The target is a PBP domain-containing protein from Halomonadaceae.

Target sequence: MLFCIHAYAENSTSPHDLVLIANPDSRTPMSISRETARAIFAMRQRSLDDSGAAIEVFVLPDASPVHSRFAKQVLGIYPSQLRLAWDRGVYSGTGQAPNQVTNQAQMLDRIANTTNGVGYVEREWVDERVRAIPLR

Starting minibinder, 94 residues: DEEELRRLIRRLFRLIRRYLNNNGPSREEILKVVERVEEAVERIMENSSDPEELEELDQIRFNLEQLRDMLENEDDDDEFFIEFFFDFFLEDEQ

Predicted structure:
Amino acid sequence: MLFCIHAYAENSTSPHDLVLIANPDSRTPMSISRETARAIFAMRQRSLDDSGAAIEVFVLPDASPVHSRFAKQVLGIYPSQLRLAWDRGVYSGTGQAPNQVTNQAQMLDRIANTTNGVGYVEREWVDERVRAIPLR
Amino acid sequence: DEEELRRLIRRLFRLIRRYLNNNGPSREEILKVVERVEEAVERIMENSSDPEELEELDQIRFNLEQLRDMLENEDDDDEFFIEFFFDFFLEDEQ
């Protein structure tokens, strides 16, 4: 078995790394800050520009290990804290819960069919139906 | 123990609020308190076998790591994170 420097450099990212995704036709910027990503997924930022077009946020179930990794590694938020933010908005009438999907295949399908949809999948799931959004 | 942990977290919260309002203290002073909170968390975790307590402490440790990163990088000031971090402990006081 031969290991080479080229292979190590190309393996700087894992197929299991979580990636933010959006509809290819969306007005979502080419990149966003971690702070902006937190605000979007906590349902505190409802649009990306002055047009008022709402962002449609999609999440996996709270029990999903992929969801837990996304919250911790990408957003820097413990999953229970994210749920608390949603519940507070719903109870107070000031916000909404995000749309829930059951698995990564459904996530891709919903994002591909929702112009202002934003979600996440593991890198190996990304295909041409969605656009990856890097954090800056 | 647990009471000392709560006291240190309240102190940490007050220092961070002053820092964000440009009313002292220094980042170094805050980081020293973070270290004391981390030590208290670790001590409790070492003596615990309760899965719920360990998960709660893991959440605190995770949030302290994010706070440390914010303070050391200077360009990642996220009030959303600060709200999340302290809600856990300030909620108990009503």

The target's site has a largely nonpolar centre (Ala39, Ala42, Gly76, Ile77, Tyr78, Ala85), bordered by polar Ser80 and Gln81 and basic Arg38, Arg44, Lys72 and Arg88. The binder meets it with helices 3 and 4 and their connecting loop. All structures and binding effects here are computed, not measured, and could be mistaken.

Each design makes replacements in the template, the best binder so far. They carry forward only where stated.

## Design 1: a loop glycine

Does the p.Gly24Glu variant retain, exceed or fall short of the template's binding? It is predicted to retain it. Neither glycine nor glutamate makes lasting contact with the target from this loop.

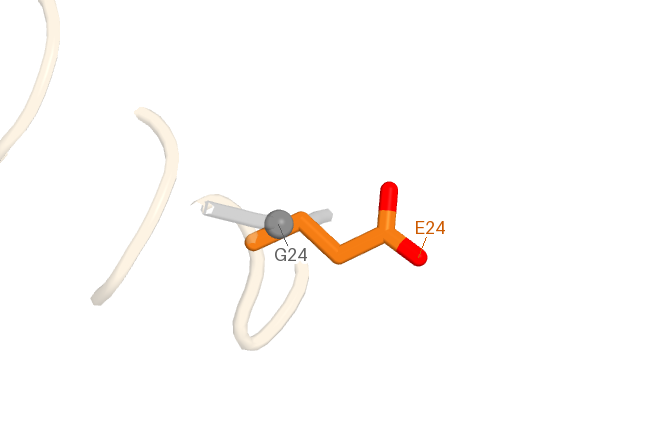
In p.Gly24Glu, the old residue is gray and the new one orange; target residues, blue in close-ups, are too distant to appear. In every panel, a dashed line is a polar contact in that particular model; the text goes by what most predictions agree on, which may be fewer bonds.

## Design 2: isoleucine at 84

Will the target be bound less tightly after p.Phe84Ile? Yes, less tightly, by prediction. In helix 4, the binder's Phe84 rests against target Ile77, Gln81 and Ala85. Shorter, branched isoleucine may cover this patch poorly, though the variant cannot be placed reliably.

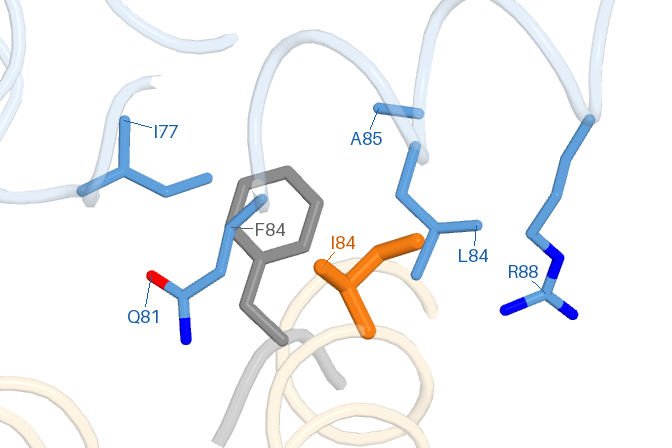
The p.Phe84Ile replacement beside target Ile77, Gln81 and Ala85.

## Design 3: tyrosines along helix 4

Suppose p.Phe80Leu, p.Phe81Tyr, p.Phe84Tyr and p.Asp87Tyr were present. Would the binder be poorer? Yes, a poorer one is predicted. Besides changing Phe84, the set alters a ring lying against target Arg38, Ala39, Ala42 and Arg44, and removes Asp87's charge pairing with target Arg88. The pose is uncertain, and no single replacement can be blamed.

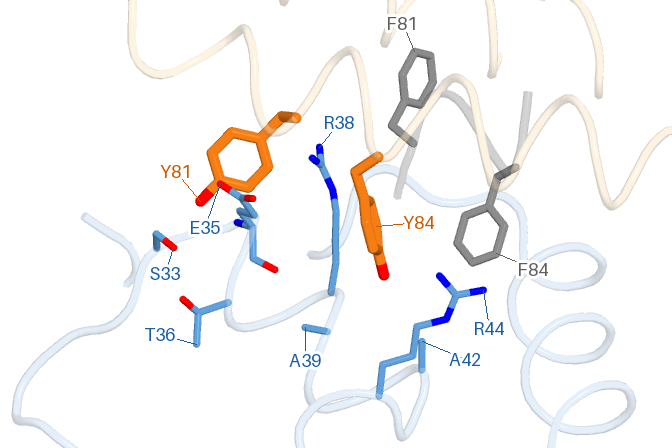
The p.Phe84Tyr and p.Phe81Tyr replacements on the earlier pose, with target Arg38, Ala39, Ala42 and Arg44.

## Design 4: glutamine at 81

What is the verdict on p.Phe81Gln? Neutral, as computed. The ring only grazes target Arg38 and Gly76, and glutamine only grazes Arg38, so little seems at stake. Binder Asp78 stops packing against that arginine without evident cost.

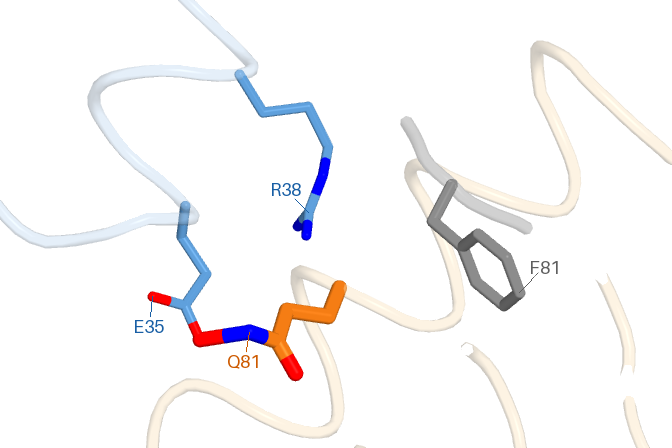
The p.Phe81Gln replacement near target Glu35 and Arg38.

## Design 5: a glutamine and three rings

How does binding compare with the template's after p.Gln59Glu, p.Phe80Leu, p.Phe81Gln and p.Phe85Ile? It is predicted to far exceed it, and this design becomes the template.

Binder Glu59 keeps its predecessor's contact with target Tyr78 and hydrogen bond to Ser80. Leu80 covers the old ring's patch except target Ala42, while Ile85 makes no lasting contact. Binder Gln81 now hydrogen-bonds to target Arg38 and the Gly76 backbone, as an amide can and a phenyl ring cannot. Binder Asp58 and Phe88 gain packing against target Tyr78 and Gln81, respectively. Since p.Phe81Gln alone is neutral, the gain apparently needs at least one of the other replacements.

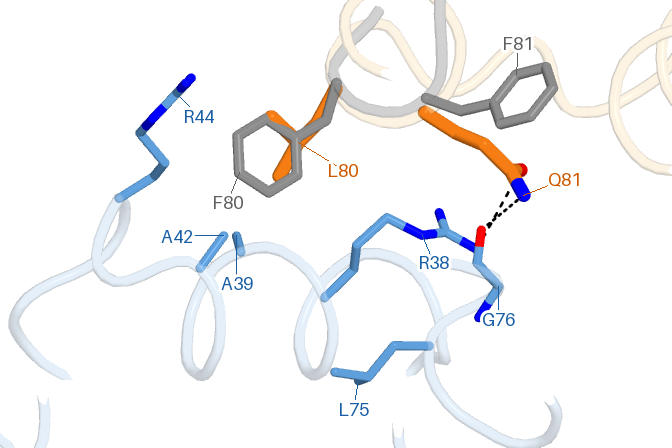
The p.Phe80Leu and p.Phe81Gln replacements with target Arg38, Ala39, Arg44 and Gly76.

## Design 6: lysines in both helices

Is the target held less tightly with p.Glu55Lys, p.Phe62Leu, p.Asp76Glu and p.Phe84Lys? Yes, far less tightly in the model, with no dependable pose. In the template, Glu55 hydrogen-bonds to target Tyr78, and Phe62 lies across target Lys72, Gly76, Ile77 and Tyr78. Losing two rings and bringing lysines to a basic site could both contribute.

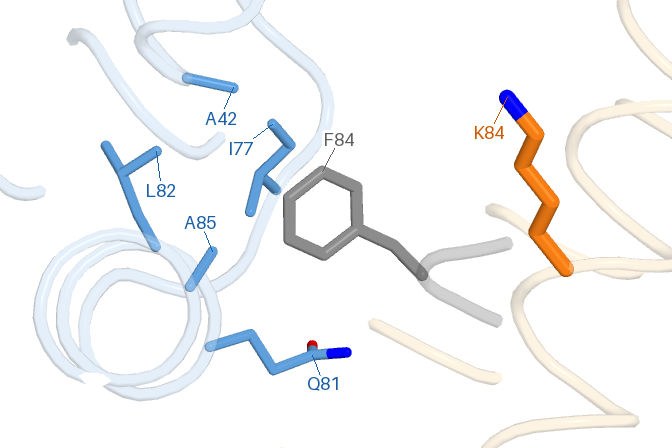
The p.Phe84Lys replacement on the earlier pose, with target Ala42, Ile77, Gln81 and Ala85.

## Design 7: aspartate at 59

Would p.Glu59Asp make a poorer binder? Yes, a much poorer one is expected, and its placement is uncertain. Aspartate keeps the charge but is one carbon shorter. Glutamine and glutamate both reach target Tyr78 and Ser80, suggesting that length matters here.

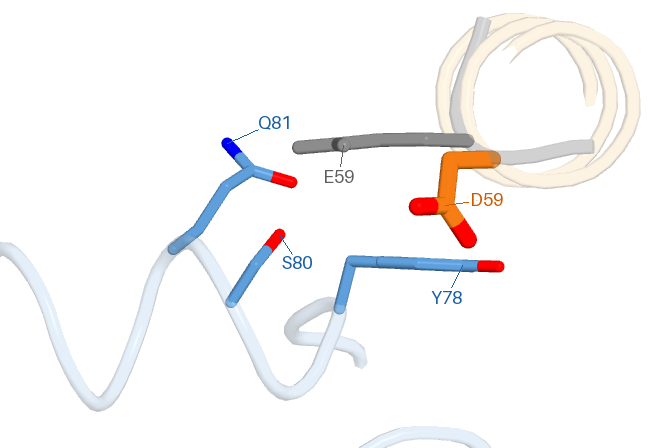
The p.Glu59Asp replacement on the earlier pose, beside target Tyr78, Ser80 and Gln81.

## Design 8: four acids

What is the verdict on p.Glu55Lys, p.Asp76Met, p.Asp78Ser and p.Glu91Ser? Strongly detrimental, by prediction. The template's Asp78 and Glu91 form salt bridges with target Arg38 and Arg88. No reliable pose emerges, but shedding so much negative charge plausibly reduces attraction to this basic site.

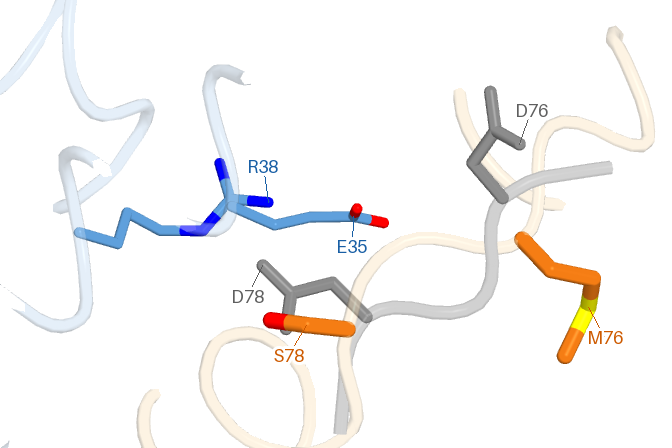
The p.Asp78Ser and p.Asp76Met replacements near target Glu35 and Arg38.

## Design 9: an acid and three rings

Does a variant with p.Glu55Asp, p.Phe62Tyr, p.Phe84Leu and p.Phe88Gly match the template? Its modelled binding falls far short. Binder Tyr62 keeps the ring's contacts and adds a hydrogen bond to the target's Lys72 backbone. However, Leu84 reaches only target Ile77, and Gly88 scarcely meets the surface. Binder Asp55 and Asp58 lose target Tyr78, and Asp58 also loses its salt bridge to Lys72. One new bond apparently cannot offset these losses.

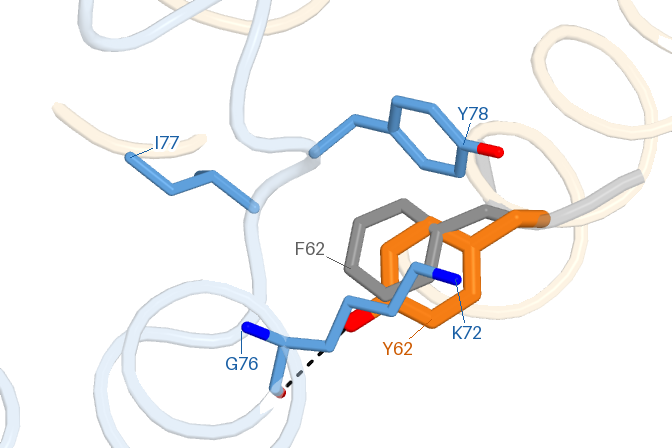
The p.Phe62Tyr replacement with target Lys72, Gly76, Ile77 and Tyr78.

## Design 10: larger aromatics

Will binding weaken after p.Phe62Tyr, p.Phe84Trp, p.Phe88Tyr and p.Glu91Thr? Yes, it is predicted to weaken greatly. All three phenylalanines contact the target in the template. Bulkier, more polar rings may fit badly, but without a trustworthy pose the cause stays open.

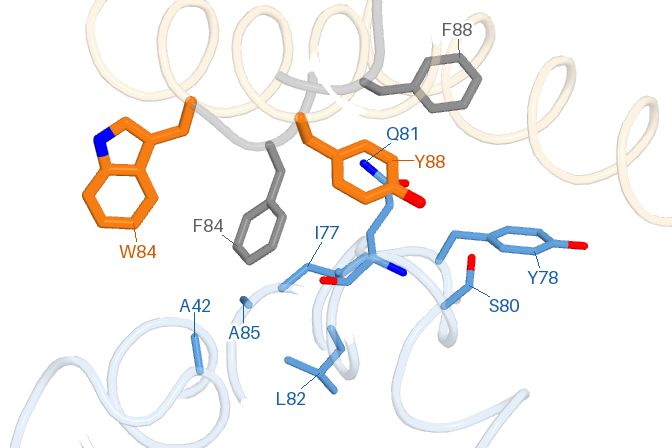
The p.Phe84Trp and p.Phe88Tyr replacements on the earlier pose, with target Ile77, Gln81 and Ala85.

## Design 11: glutamate at 58

Suppose the binder carried p.Asp58Glu. Would it be poorer? Yes, according to the prediction. Aspartate pairs with target Lys72 and both hydrogen-bonds to and presses against Tyr78, whereas glutamate merely brushes that tyrosine. The extra carbon probably displaces the carboxylate from its partners.

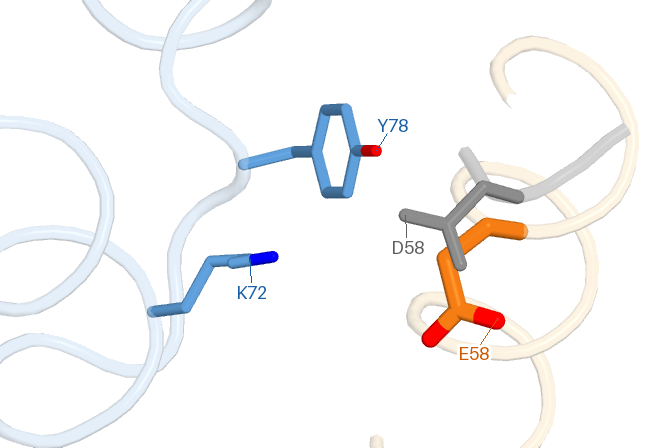
The p.Asp58Glu replacement beside target Lys72 and Tyr78.

## Design 12: a ring and three acids

How do p.Phe62Ile, p.Asp78Asn, p.Glu83Asp and p.Glu91Tyr fare? They are computed to be very detrimental, leaving the pose unresolved. The ring at 62 goes, and the acids paired with target Arg38, Arg44 and Arg88 are neutralized or shortened. These effects cannot be separated.

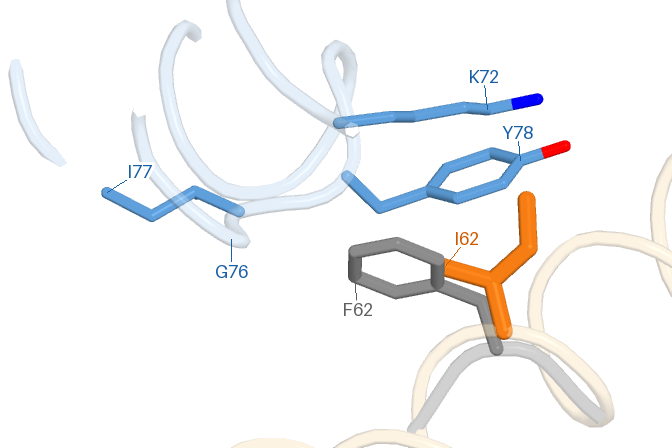
The p.Phe62Ile replacement on the earlier pose, with target Lys72, Gly76, Ile77 and Tyr78.

## Design 13: methionine at 62

Does p.Phe62Met retain, exceed or fall short of the template's binding? It is predicted to fall far short, with no convincing pose. Methionine is hydrophobic too, so the target surface around Gly76 and Tyr78 seems to need a broad, flat ring.

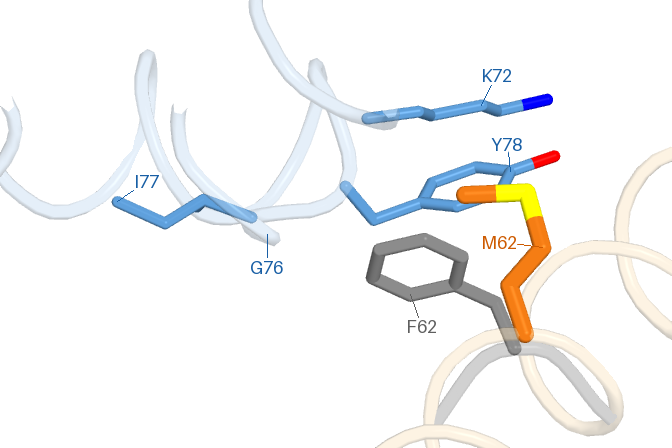
The p.Phe62Met replacement on the earlier pose, beside target Lys72, Gly76, Ile77 and Tyr78.

## Design 14: alanine at 91

Will the target be bound less tightly after p.Glu91Ala? No, about equally tightly in the model. The salt bridge to target Arg88 disappears, but a charge pair near the binder's end may contribute little when water competes for both partners.

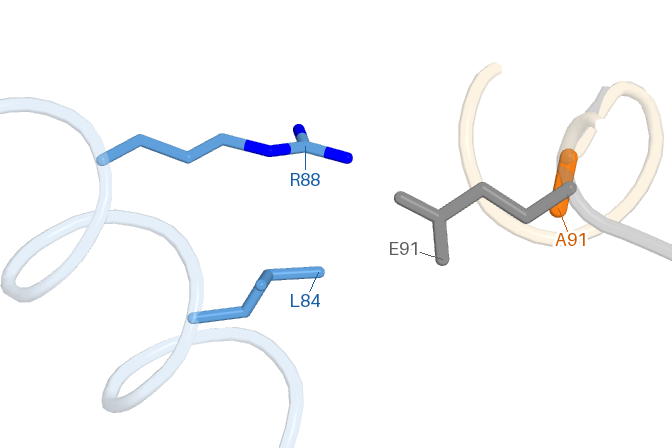
The p.Glu91Ala replacement near target Leu84 and Arg88.

## Design 15: both helices and the loop

Would p.Asn63Thr, p.Asp76Asn, p.Phe88Gly and p.Glu91Ala make a poorer binder? Yes, a far poorer one is predicted, with uncertain placement. In the template, Asn63 hydrogen-bonds to target Gln81 and Phe88 leans against it. Since p.Glu91Ala alone is tolerated, disturbing those contacts or loosening helix 4 with glycine seems a likelier cause.

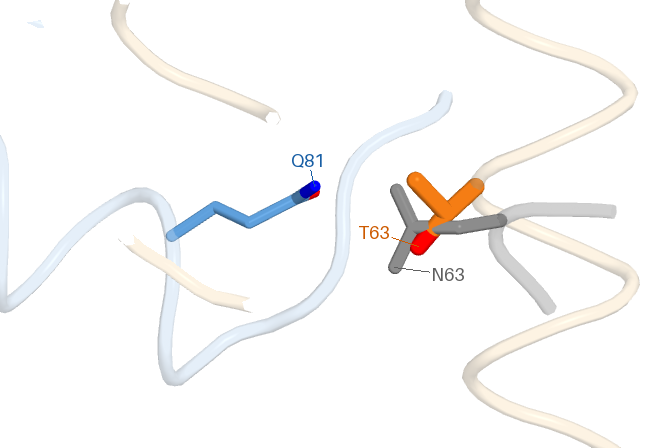
The p.Asn63Thr replacement beside target Gln81.

## Design 16: glutamate at 90

What is the verdict on p.Leu90Glu? Beneficial, by prediction, and it joins the template. Neither side chain steadily touches the target from this helix 4 position, so contacts do not explain the gain. Longer-range attraction to the basic site is one possibility.

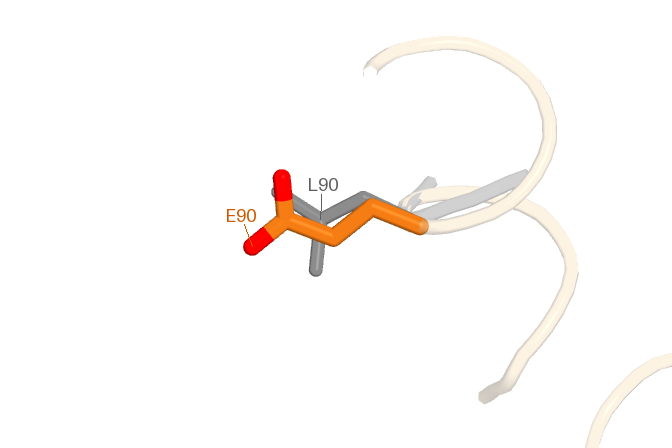
The p.Leu90Glu replacement, with no target residue near enough to draw.

## Design 17: branched side chains and a serine

Is binding retained with p.Phe62Thr, p.Gln66Ile, p.Phe84Val and p.Asp87Ser? It is expected to fall far short, and no pose is reliable. The template's Gln66 touches target Gly76, while Asp87 now only skims target Arg88. Losing both central rings is a plausible cause, though not isolated here.

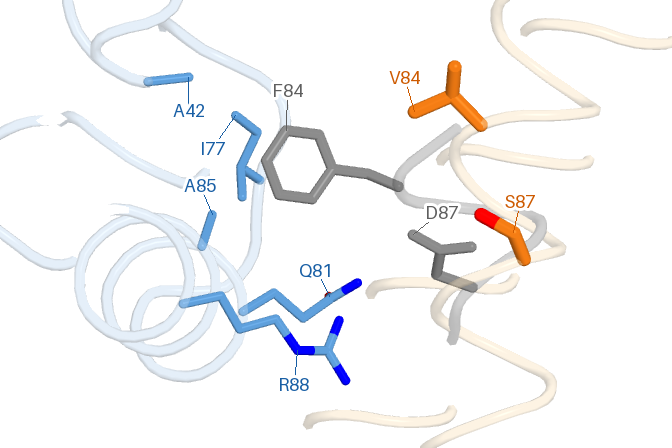
The p.Phe84Val and p.Asp87Ser replacements on the earlier pose, with target Ile77, Gln81, Ala85 and Arg88.

## Design 18: threonine at 84

Does p.Phe84Thr loosen the hold on the target? Yes, greatly, as modelled. Phenylalanine spans target Ala42, Ile77, Gln81 and Ala85, with a backbone hydrogen bond to Gln81. Threonine keeps only the packing against that glutamine, and binder Leu80 loses target Ala39. A small polar side chain apparently leaves this patch unfilled.

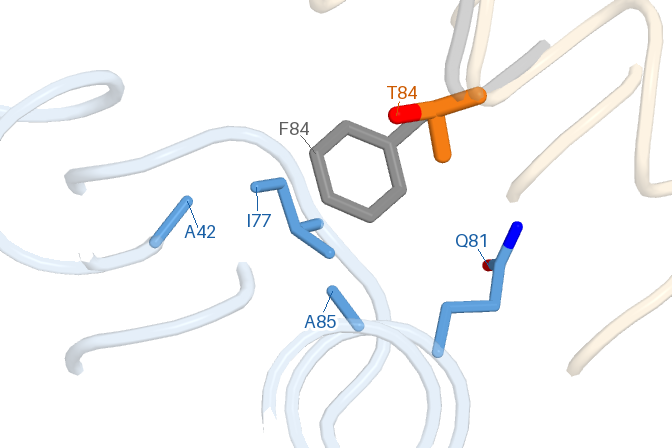
The p.Phe84Thr replacement with target Ala42, Ile77, Gln81 and Ala85.

## What the target wants

Design 16 is best overall and is predicted to bind far better than the start. It carries p.Gln59Glu, p.Phe80Leu, p.Phe81Gln, p.Phe85Ile and p.Leu90Glu.

Final sequence: DEEELRRLIRRLFRLIRRYLNNNGPSREEILKVVERVEEAVERIMENSSDPEELEELDEIRFNLEQLRDMLENEDDDDELQIEFIFDFFEEDEQ

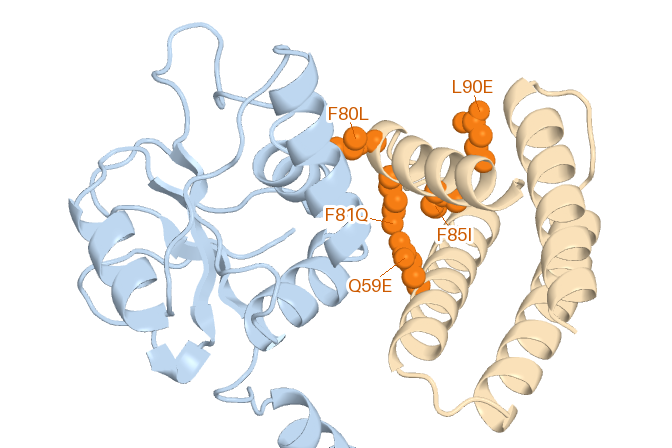
The final complex, with the target pale blue, the binder pale orange and side chains that differ from the start as orange spheres.

The predictions favor phenylalanines at binder positions 62 and 84, covering the surface around target Ile77. Beside target Tyr78 they favor exact reach: aspartate at binder position 58 and a side chain of glutamate's length at 59. Binder Leu80 and Gln81 suit the area around target Arg38, though their benefit appears only within a combination.

The favored binder also keeps Glu55 against target Tyr78, Asn63 and Phe88 against target Gln81, and Asp78 and Glu83 opposite target Arg38 and Arg44, although none of these is tested alone. Glutamate is preferred to leucine at binder position 90, while the salt bridge from 91 appears dispensable. The predictions argue against trading either central ring for a nonaromatic side chain, stripping several acids at once, or treating aspartate and glutamate as interchangeable.